A phenylalanine on one of the target's helices lay at the heart of this site, with leucines and an isoleucine nearby and charged residues around them. The target was a MerR family DNA-binding transcriptional regulator from Streptococcus, possibly a single domain of it, and the binder was a nanobody. All structures were computed, and every effect on binding was a judgment drawn from the predicted interface, with nothing measured.

Target sequence: MNSKEFVARSGLAISTVRYYEKIGLLPAPVRGDNNYRSYEDRHLILARFIKDMTLSGFSLKDIGVFLEDLRQKQDLTDVAKANLRDRLVEIDQQIAQLGQLKTFLSALLESQSELVSQLAELQDQL

Starting nanobody: EVQLVESGGGLVQAGGSLRLSCVASGITSGLLLMAWYRQPPGNERDWVATIGFLSAQYADSVKGRFTVSRDNAKNTLYLQMNSLEPEDTATYYCWDALRDIWGQGTLVTVSS

Here is the predicted structure of the unmutated complex.
Amino acid sequence: MNSKEFVARSGLAISTVRYYEKIGLLPAPVRGDNNYRSYEDRHLILARFIKDMTLSGFSLKDIGVFLEDLRQKQDLTDVAKANLRDRLVEIDQQIAQLGQLKTFLSALLESQSELVSQLAELQDQL
Amino acid sequence: EVQLVESGGGLVQAGGSLRLSCVASGITSGLLLMAWYRQPPGNERDWVATIGFLSAQYADSVKGRFTVSRDNAKNTLYLQMNSLEPEDTATYYCWDALRDIWGQGTLVTVSS
């Protein structure tokens, strides 16, 4: 797929894609017949993974170490495991906070929906 | 060495269901970036589903019928196939996209 299609499907800006290629997080794409970049399924899967990891609060450095460890079938280091455990605690805290917000907004909407229903019943009586 | 072994293929009637498994050996860190492909008889290999970090994606022809999942405690990738059609007849392969490793395939035959 060309760069435009890749940007659209990965959800990364073109400048971000170029940077990941430069630092080795993404493999360099093959040059097509007209010297345009040609991206493959593996590029797309990796790009989506890197995006998801950064959105979860991981640094690009940590993502690079993690990917390399998995490629080489090596176990994670004790330091890497500890960092992942700390991140899991932070994620659990974020989930709890978002759960509380969801409960509050749902209750607010139910209160407004009850009022709208009561007004509709009054209109039918008129 | 890392090896992927698919199982759960077989003969099933149209409208039926199958669950494919892909067991990985030689991995201690779990399955992360995985996909299912299929090769119909006499045809090119086609993408079926991908499971990444936070989400799964499906080919339009299987959306709503197939579900990909994984169990990293068992180093196993799954493909639940429901409402099977004769056009789903193929050899199904799992792919570890991170390591670029393929399984040997498992044959699924859907009879009308």

Nanobody numbering runs sequentially along the chain. At the start, the binder's L32 and L33 in CDR1 and F53 in CDR2 surrounded that phenylalanine, the target's F49, while CDR3 reached the target's R42, I45, L70 and R71. Each design was built on, and compared with, the best so far, called the working design.

## Design 1: T28P and D100R

With T28P in CDR1 and D100R in CDR3, predicted affinity improved. The binder's P28 rested against the target's D75, to which threonine had hydrogen-bonded. The binder's D100 had grazed the target's R42, whereas arginine lay along the target's R71 despite their like charges, as flat guanidinium groups can.

The binder also gained contacts from V2 to the target's Q74 and from W47 to its D41, and a hydrogen bond from S29 to its D75. The binder's L32 left the target's F49, and its Y37 and A97 lost hydrogen bonds to the target's D41 and R42. Both substitutions were kept, though this design could not separate their effects.

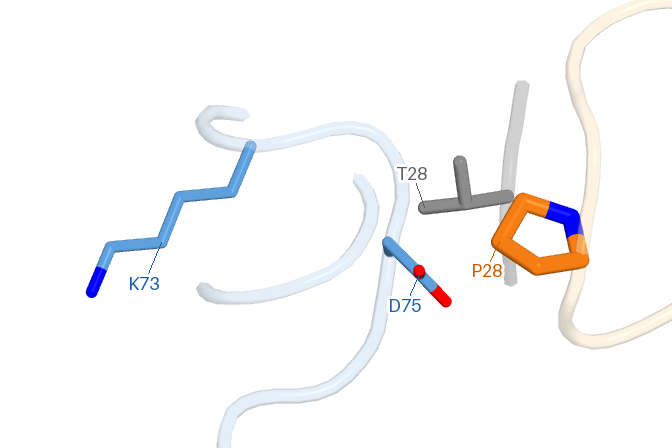
T28P near the target's K73 and D75, with the old side chain gray, the new one orange and target residues blue. Only one of the repeated predictions is pictured each time, with dashes for its possible hydrogen bonds; only those that persist from model to model count as bonds in the text.

## Design 2: L32V

L32V in CDR1 likely disfavored complex formation. Leucine had touched the target's F66, and the shorter valine met F49 and L70 as well, while the binder's L98 reached the target's L67. However, the binder's S29 lost the target's D75 and L76, and its F53 lost the target's D52. Those losses may have outweighed the added hydrophobic contact, and leucine stayed.

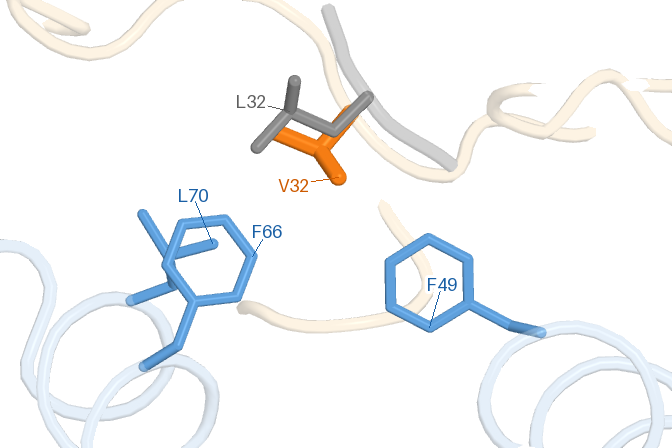
L32V with the target's F49, F66 and L70.

## Design 3: L98M

Carrying L98M in CDR3, the modelled complex appeared far less stable than the working design's. Leucine had nestled against the target's F49 and L70, but the methionine variant could not be placed reliably. Since both side chains are hydrophobic, leucine's branched shape may have mattered, and it was retained.

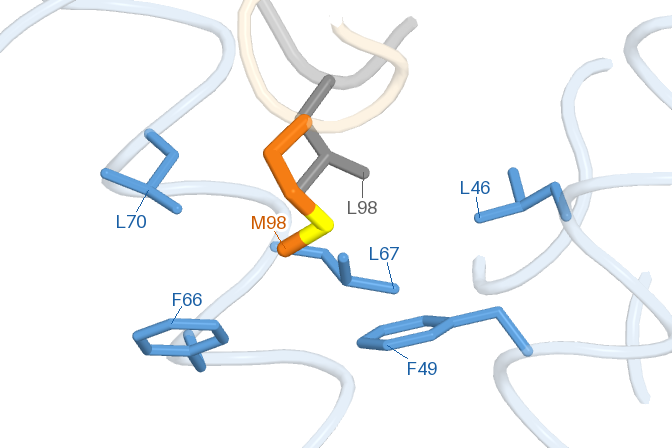
L98M among the target's L46, F49, F66, L67 and L70.

## Design 4: L33F

With L33F in CDR1, the binder was greatly impaired in predicted binding. Leucine had sat against the target's I45 and F49, and phenylalanine yielded no trustworthy arrangement of the complex. A rigid ring plausibly did not fit the space leucine had filled, and the substitution was dropped.

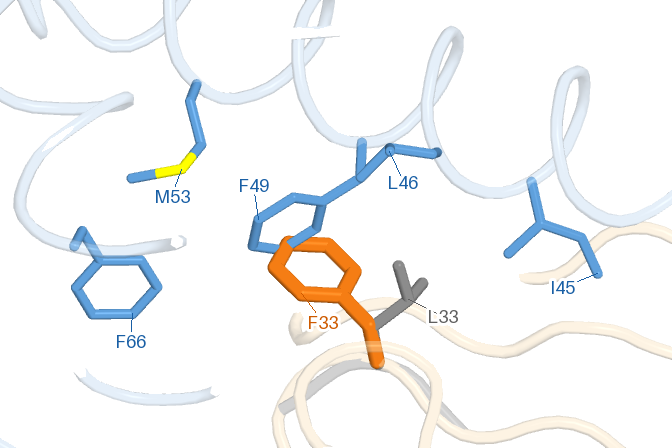
L33F laid onto the earlier design's pose, near the target's I45, L46, F49, M53 and F66.

## Design 5: A56T

For the A56T variant, computed affinity rose. Neither alanine nor threonine at this CDR2 position touched the target consistently, so the contacts did not explain the gain. T56 joined the working design.

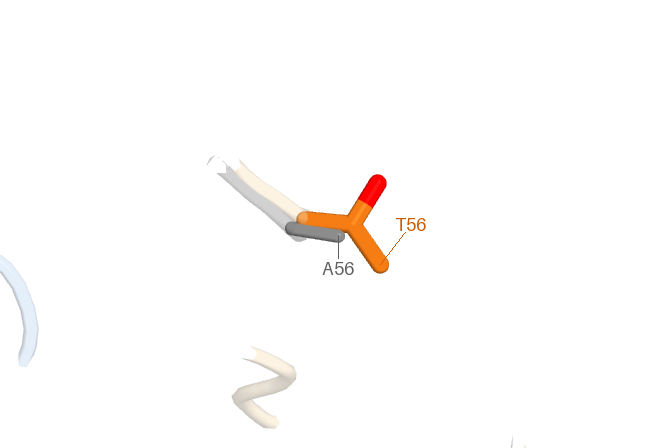
A56T, with no target residue close enough to be drawn.

## Design 6: L33M

L33M likely disfavored complex formation, and strongly. Methionine kept leucine's contact with the target's F49 but lost I45, and the binder's F53 lost the target's S56. Taken with L33F, this suggested that the position needed leucine's particular shape to bridge the two target side chains. Leucine remained.

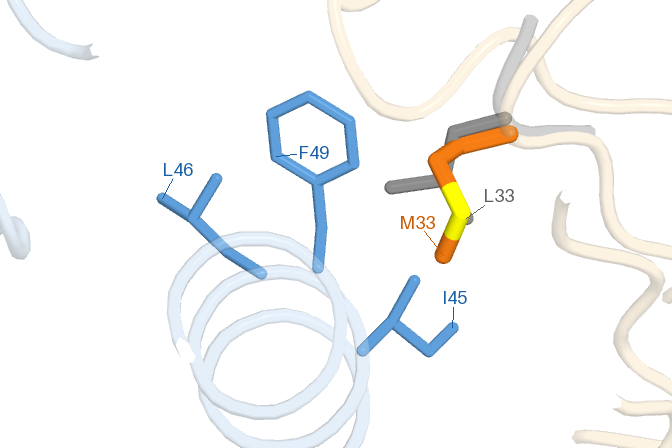
L33M with the target's I45, L46 and F49.

## Design 7: R100K

Carrying R100K, the predicted complex appeared less stable. Lysine still put a positive charge near the target's R71 but no longer lay against it. It probably paid for the repulsion without the compensating contact of arginine's broad, flat end, so arginine was kept.

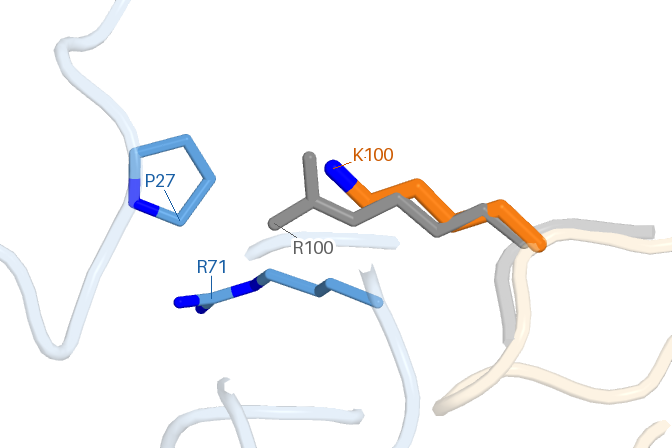
R100K with the target's P27 and R71.

## Design 8: L32V with T56 present

With L32V, now alongside T56, the binder was improved in predicted binding. Valine again added the target's F49 to leucine's contact with F66, and the binder's L98 again reached the target's L67. This time valine did not meet the target's L70, and the binder's S29 and F53 kept their partners, which may explain the reversal from design 2. The contacts did not show how T56 could have made that difference. V32 was carried forward.

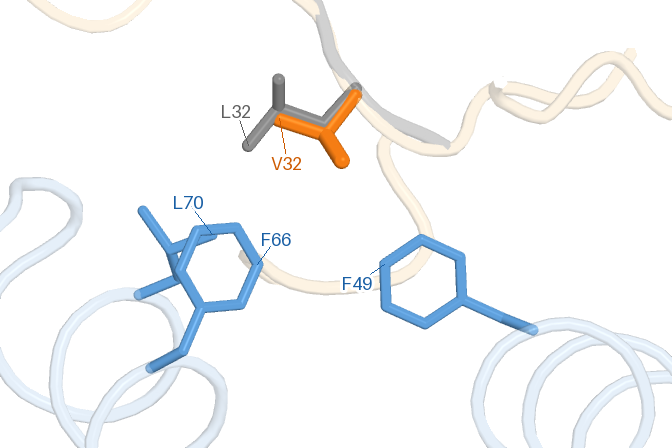
L32V with the target's F49, F66 and L70.

## Design 9: R100D

For R100D, which restored the starting residue, predicted affinity declined sharply. Aspartate gave up the target's R71 and formed a salt bridge with its R42, and the original hydrogen bonds from the binder's Y37 and A97 returned. Meanwhile the binder's V2, S29 and W47 lost their links to the target's Q74, D75 and D41.

Much of the rearrangement in design 1 was thus undone, suggesting that arginine had driven it. An attractive charge pair apparently could not make up for that loss, and R100 stayed.

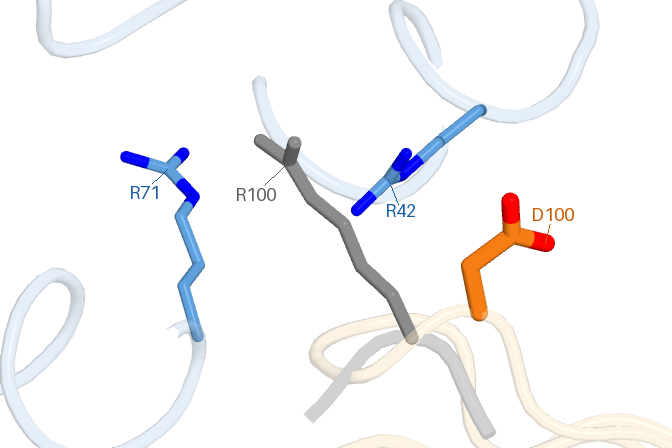
R100D with the target's R42 and R71.

## Design 10: I101N

I101N in CDR3 was predicted to weigh heavily against complex formation. Isoleucine had leaned on Q74 in the target's loop, whereas polar asparagine found no lasting partner. The binder's V2 also lost that glutamine, and its S29 lost the target's D75 and L76, although its P28 and L33 picked up the target's Q74 and L46. Isoleucine seemed to help seat the binder against this loop, and was retained.

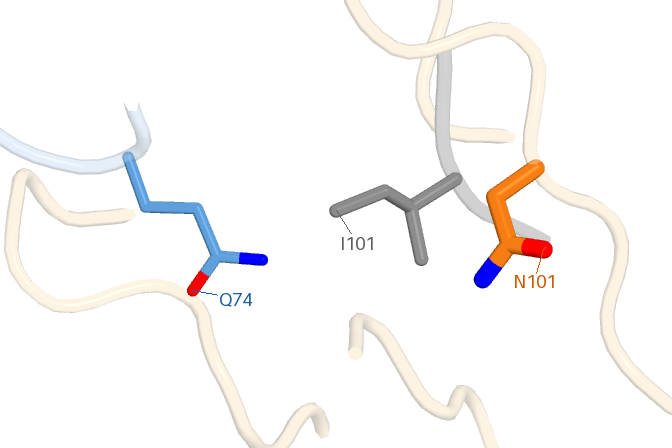
I101N beside the target's Q74.

## Design 11: R100Q

Carrying R100Q, the computed complex appeared much less stable. Glutamine removed the like-charge pairing with the target's R71 but made no consistent contact in its place. Relieving the repulsion seemed worth less than arginine's contact, and the working design stood.

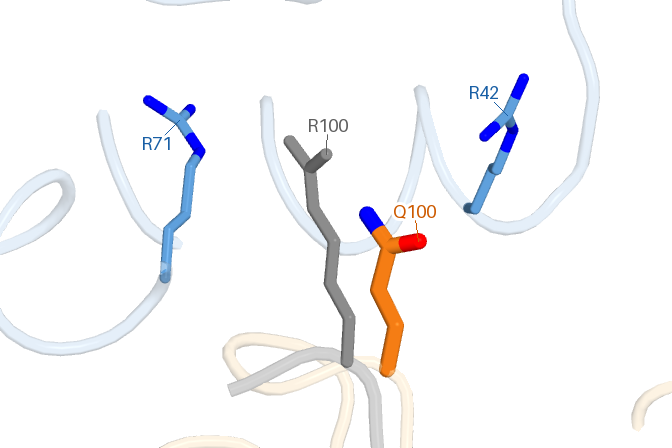
R100Q with the target's R42 and R71.

## Design 12: L31D and F53V

With L31D in CDR1 and F53V in CDR2, the binder was severely impaired in predicted binding, and no dependable pose emerged. The binder's L31 had made no regular contact, while its F53 had covered the target's F49, D52, M53 and S56. Losing that ring was a plausible cause, but the new charge could also have contributed. Neither substitution was kept.

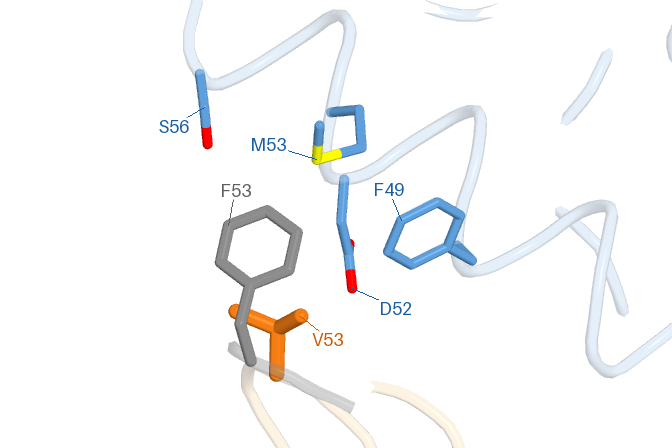
F53V with the target's F49, D52, M53 and S56.

## Design 13: R99L

For R99L in CDR3, modelled affinity fell steeply. Arginine had stretched along the target's L70 and Q74 and hydrogen-bonded to the Q74 backbone, while the leucine variant could not be positioned with confidence. Leucine's shorter reach and lack of a side-chain donor may both have counted, so arginine stayed.

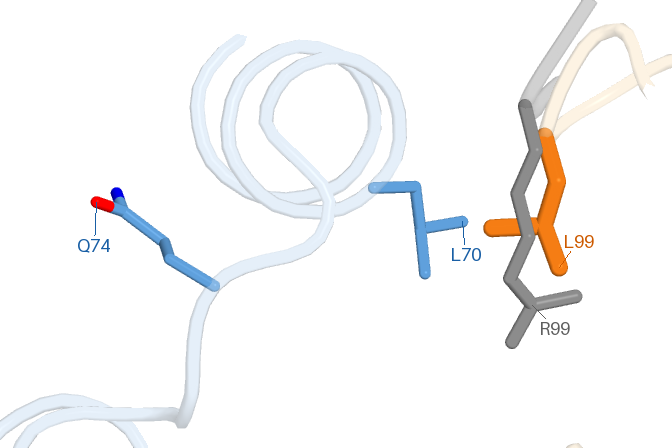
R99L with the target's L70 and Q74.

## Design 14: F53Y

F53Y likely left complex formation about unaffected. Tyrosine preserved the ring's contacts with the target's F49, D52, M53 and S56, and added hydrogen bonds to S56 and to the backbone of D52 and M53. These may only have repaid the cost of taking a hydroxyl out of water. Phenylalanine was retained.

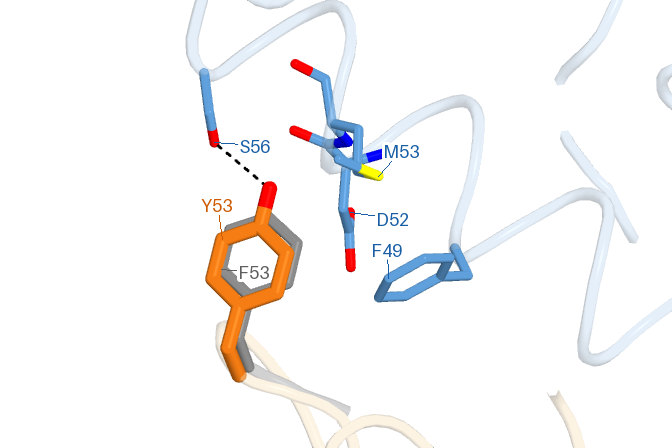
F53Y with the target's F49, D52, M53 and S56.

## Design 15: R100S

Carrying R100S, the predicted complex appeared far less stable. Serine lost the target's R71 and only brushed its R42. The binder's V32 and R99 made new contacts with the target's L70, and its L33 with the target's L46, but its V2, P28 and S29 lost their links to the target's Q74 and D75. As with aspartate, removing arginine seemed to loosen the hold on that loop, and the substitution was discarded.

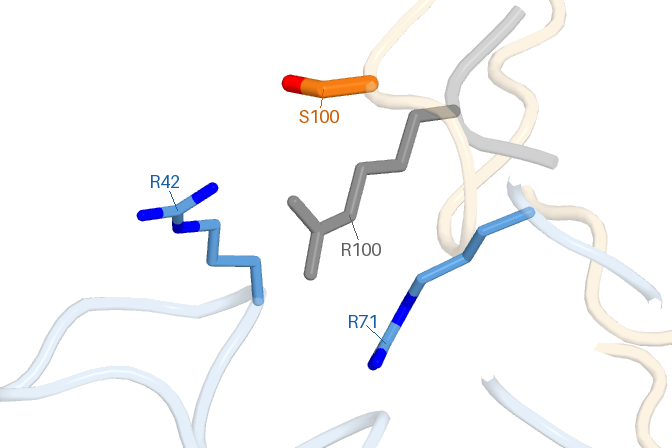
R100S with the target's R42 and R71.

## Design 16: L33F with V32 and T56 present

With L33F on this later background, the binder was again greatly impaired in predicted binding. Leucine had still bridged the target's I45 and F49, and phenylalanine again gave no credible pose. The smaller neighboring valine apparently did not help accommodate the ring, so leucine stayed.

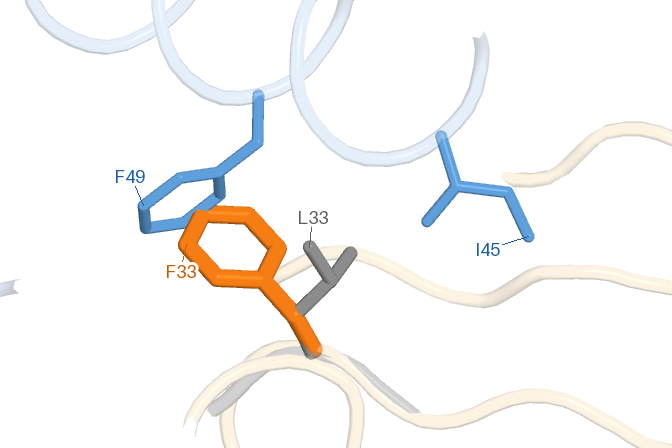
L33F laid onto the earlier design's pose, near the target's I45 and F49.

## Design 17: L98N

For L98N, predicted affinity dropped sharply. Leucine had by then been seated among the target's F49, F66, L67 and L70, and the asparagine variant had no reliable placement. A polar amide would be poorly suited to that patch, and the methionine result suggested that shape mattered too. Leucine was kept.

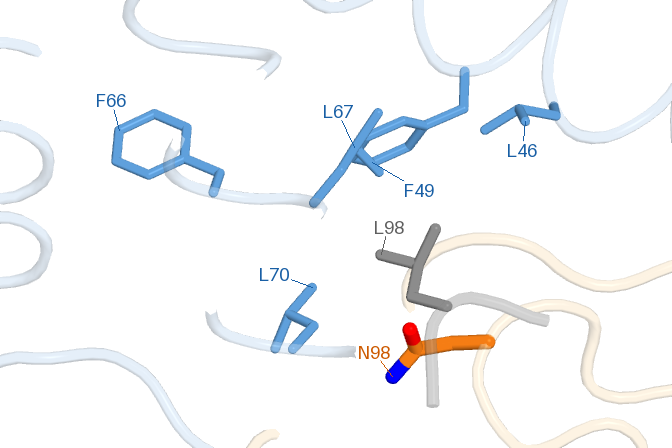
L98N among the target's L46, F49, F66, L67 and L70.

## The resulting nanobody

The best overall was design 8, carrying T28P, L32V, A56T and D100R. Its predicted binding was far better than the starting nanobody's, although confidence in the interface was only moderate.

Final sequence: EVQLVESGGGLVQAGGSLRLSCVASGIPSGLVLMAWYRQPPGNERDWVATIGFLSTQYADSVKGRFTVSRDNAKNTLYLQMNSLEPEDTATYYCWDALRRIWGQGTLVTVSS

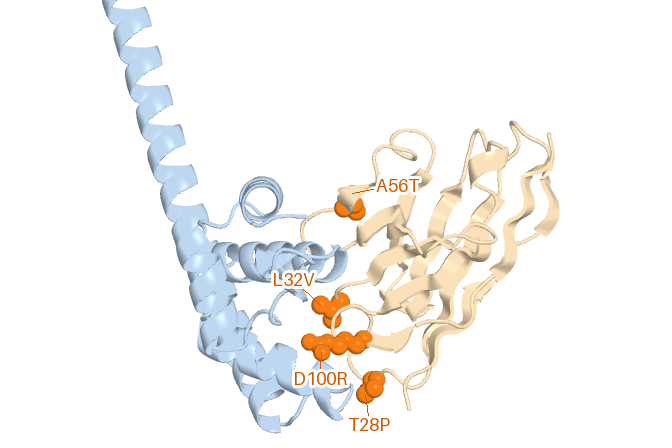
The whole final complex, with the target pale blue, the binder pale orange and side chains that differ from the start as orange spheres.

## What the target favored

The predictions favored a closely fitted hydrophobic core around the target's F49. That meant leucine at binder position 33, bridging the target's I45 and F49, and leucine at 98, against the target's F49, F66, L67 and L70. At binder position 53, phenylalanine and tyrosine served about equally. Valine at 32 helped only with T56 present, and T56 itself helped without a steady contact.

At the rim, they favored the binder's R99 and I101 against the target's Q74, and its R100 along the target's R71. The binder's S29 hydrogen bond to the target's D75 was lost in several weaker designs and appeared worth preserving. P28 was never tested alone.

The predictions argued against methionine or phenylalanine at binder position 33, methionine or asparagine at 98, leucine at 99, asparagine at 101, and L31D combined with F53V. They also disfavored every replacement tried for the binder's R100, even one that swapped a like-charge pair for a salt bridge.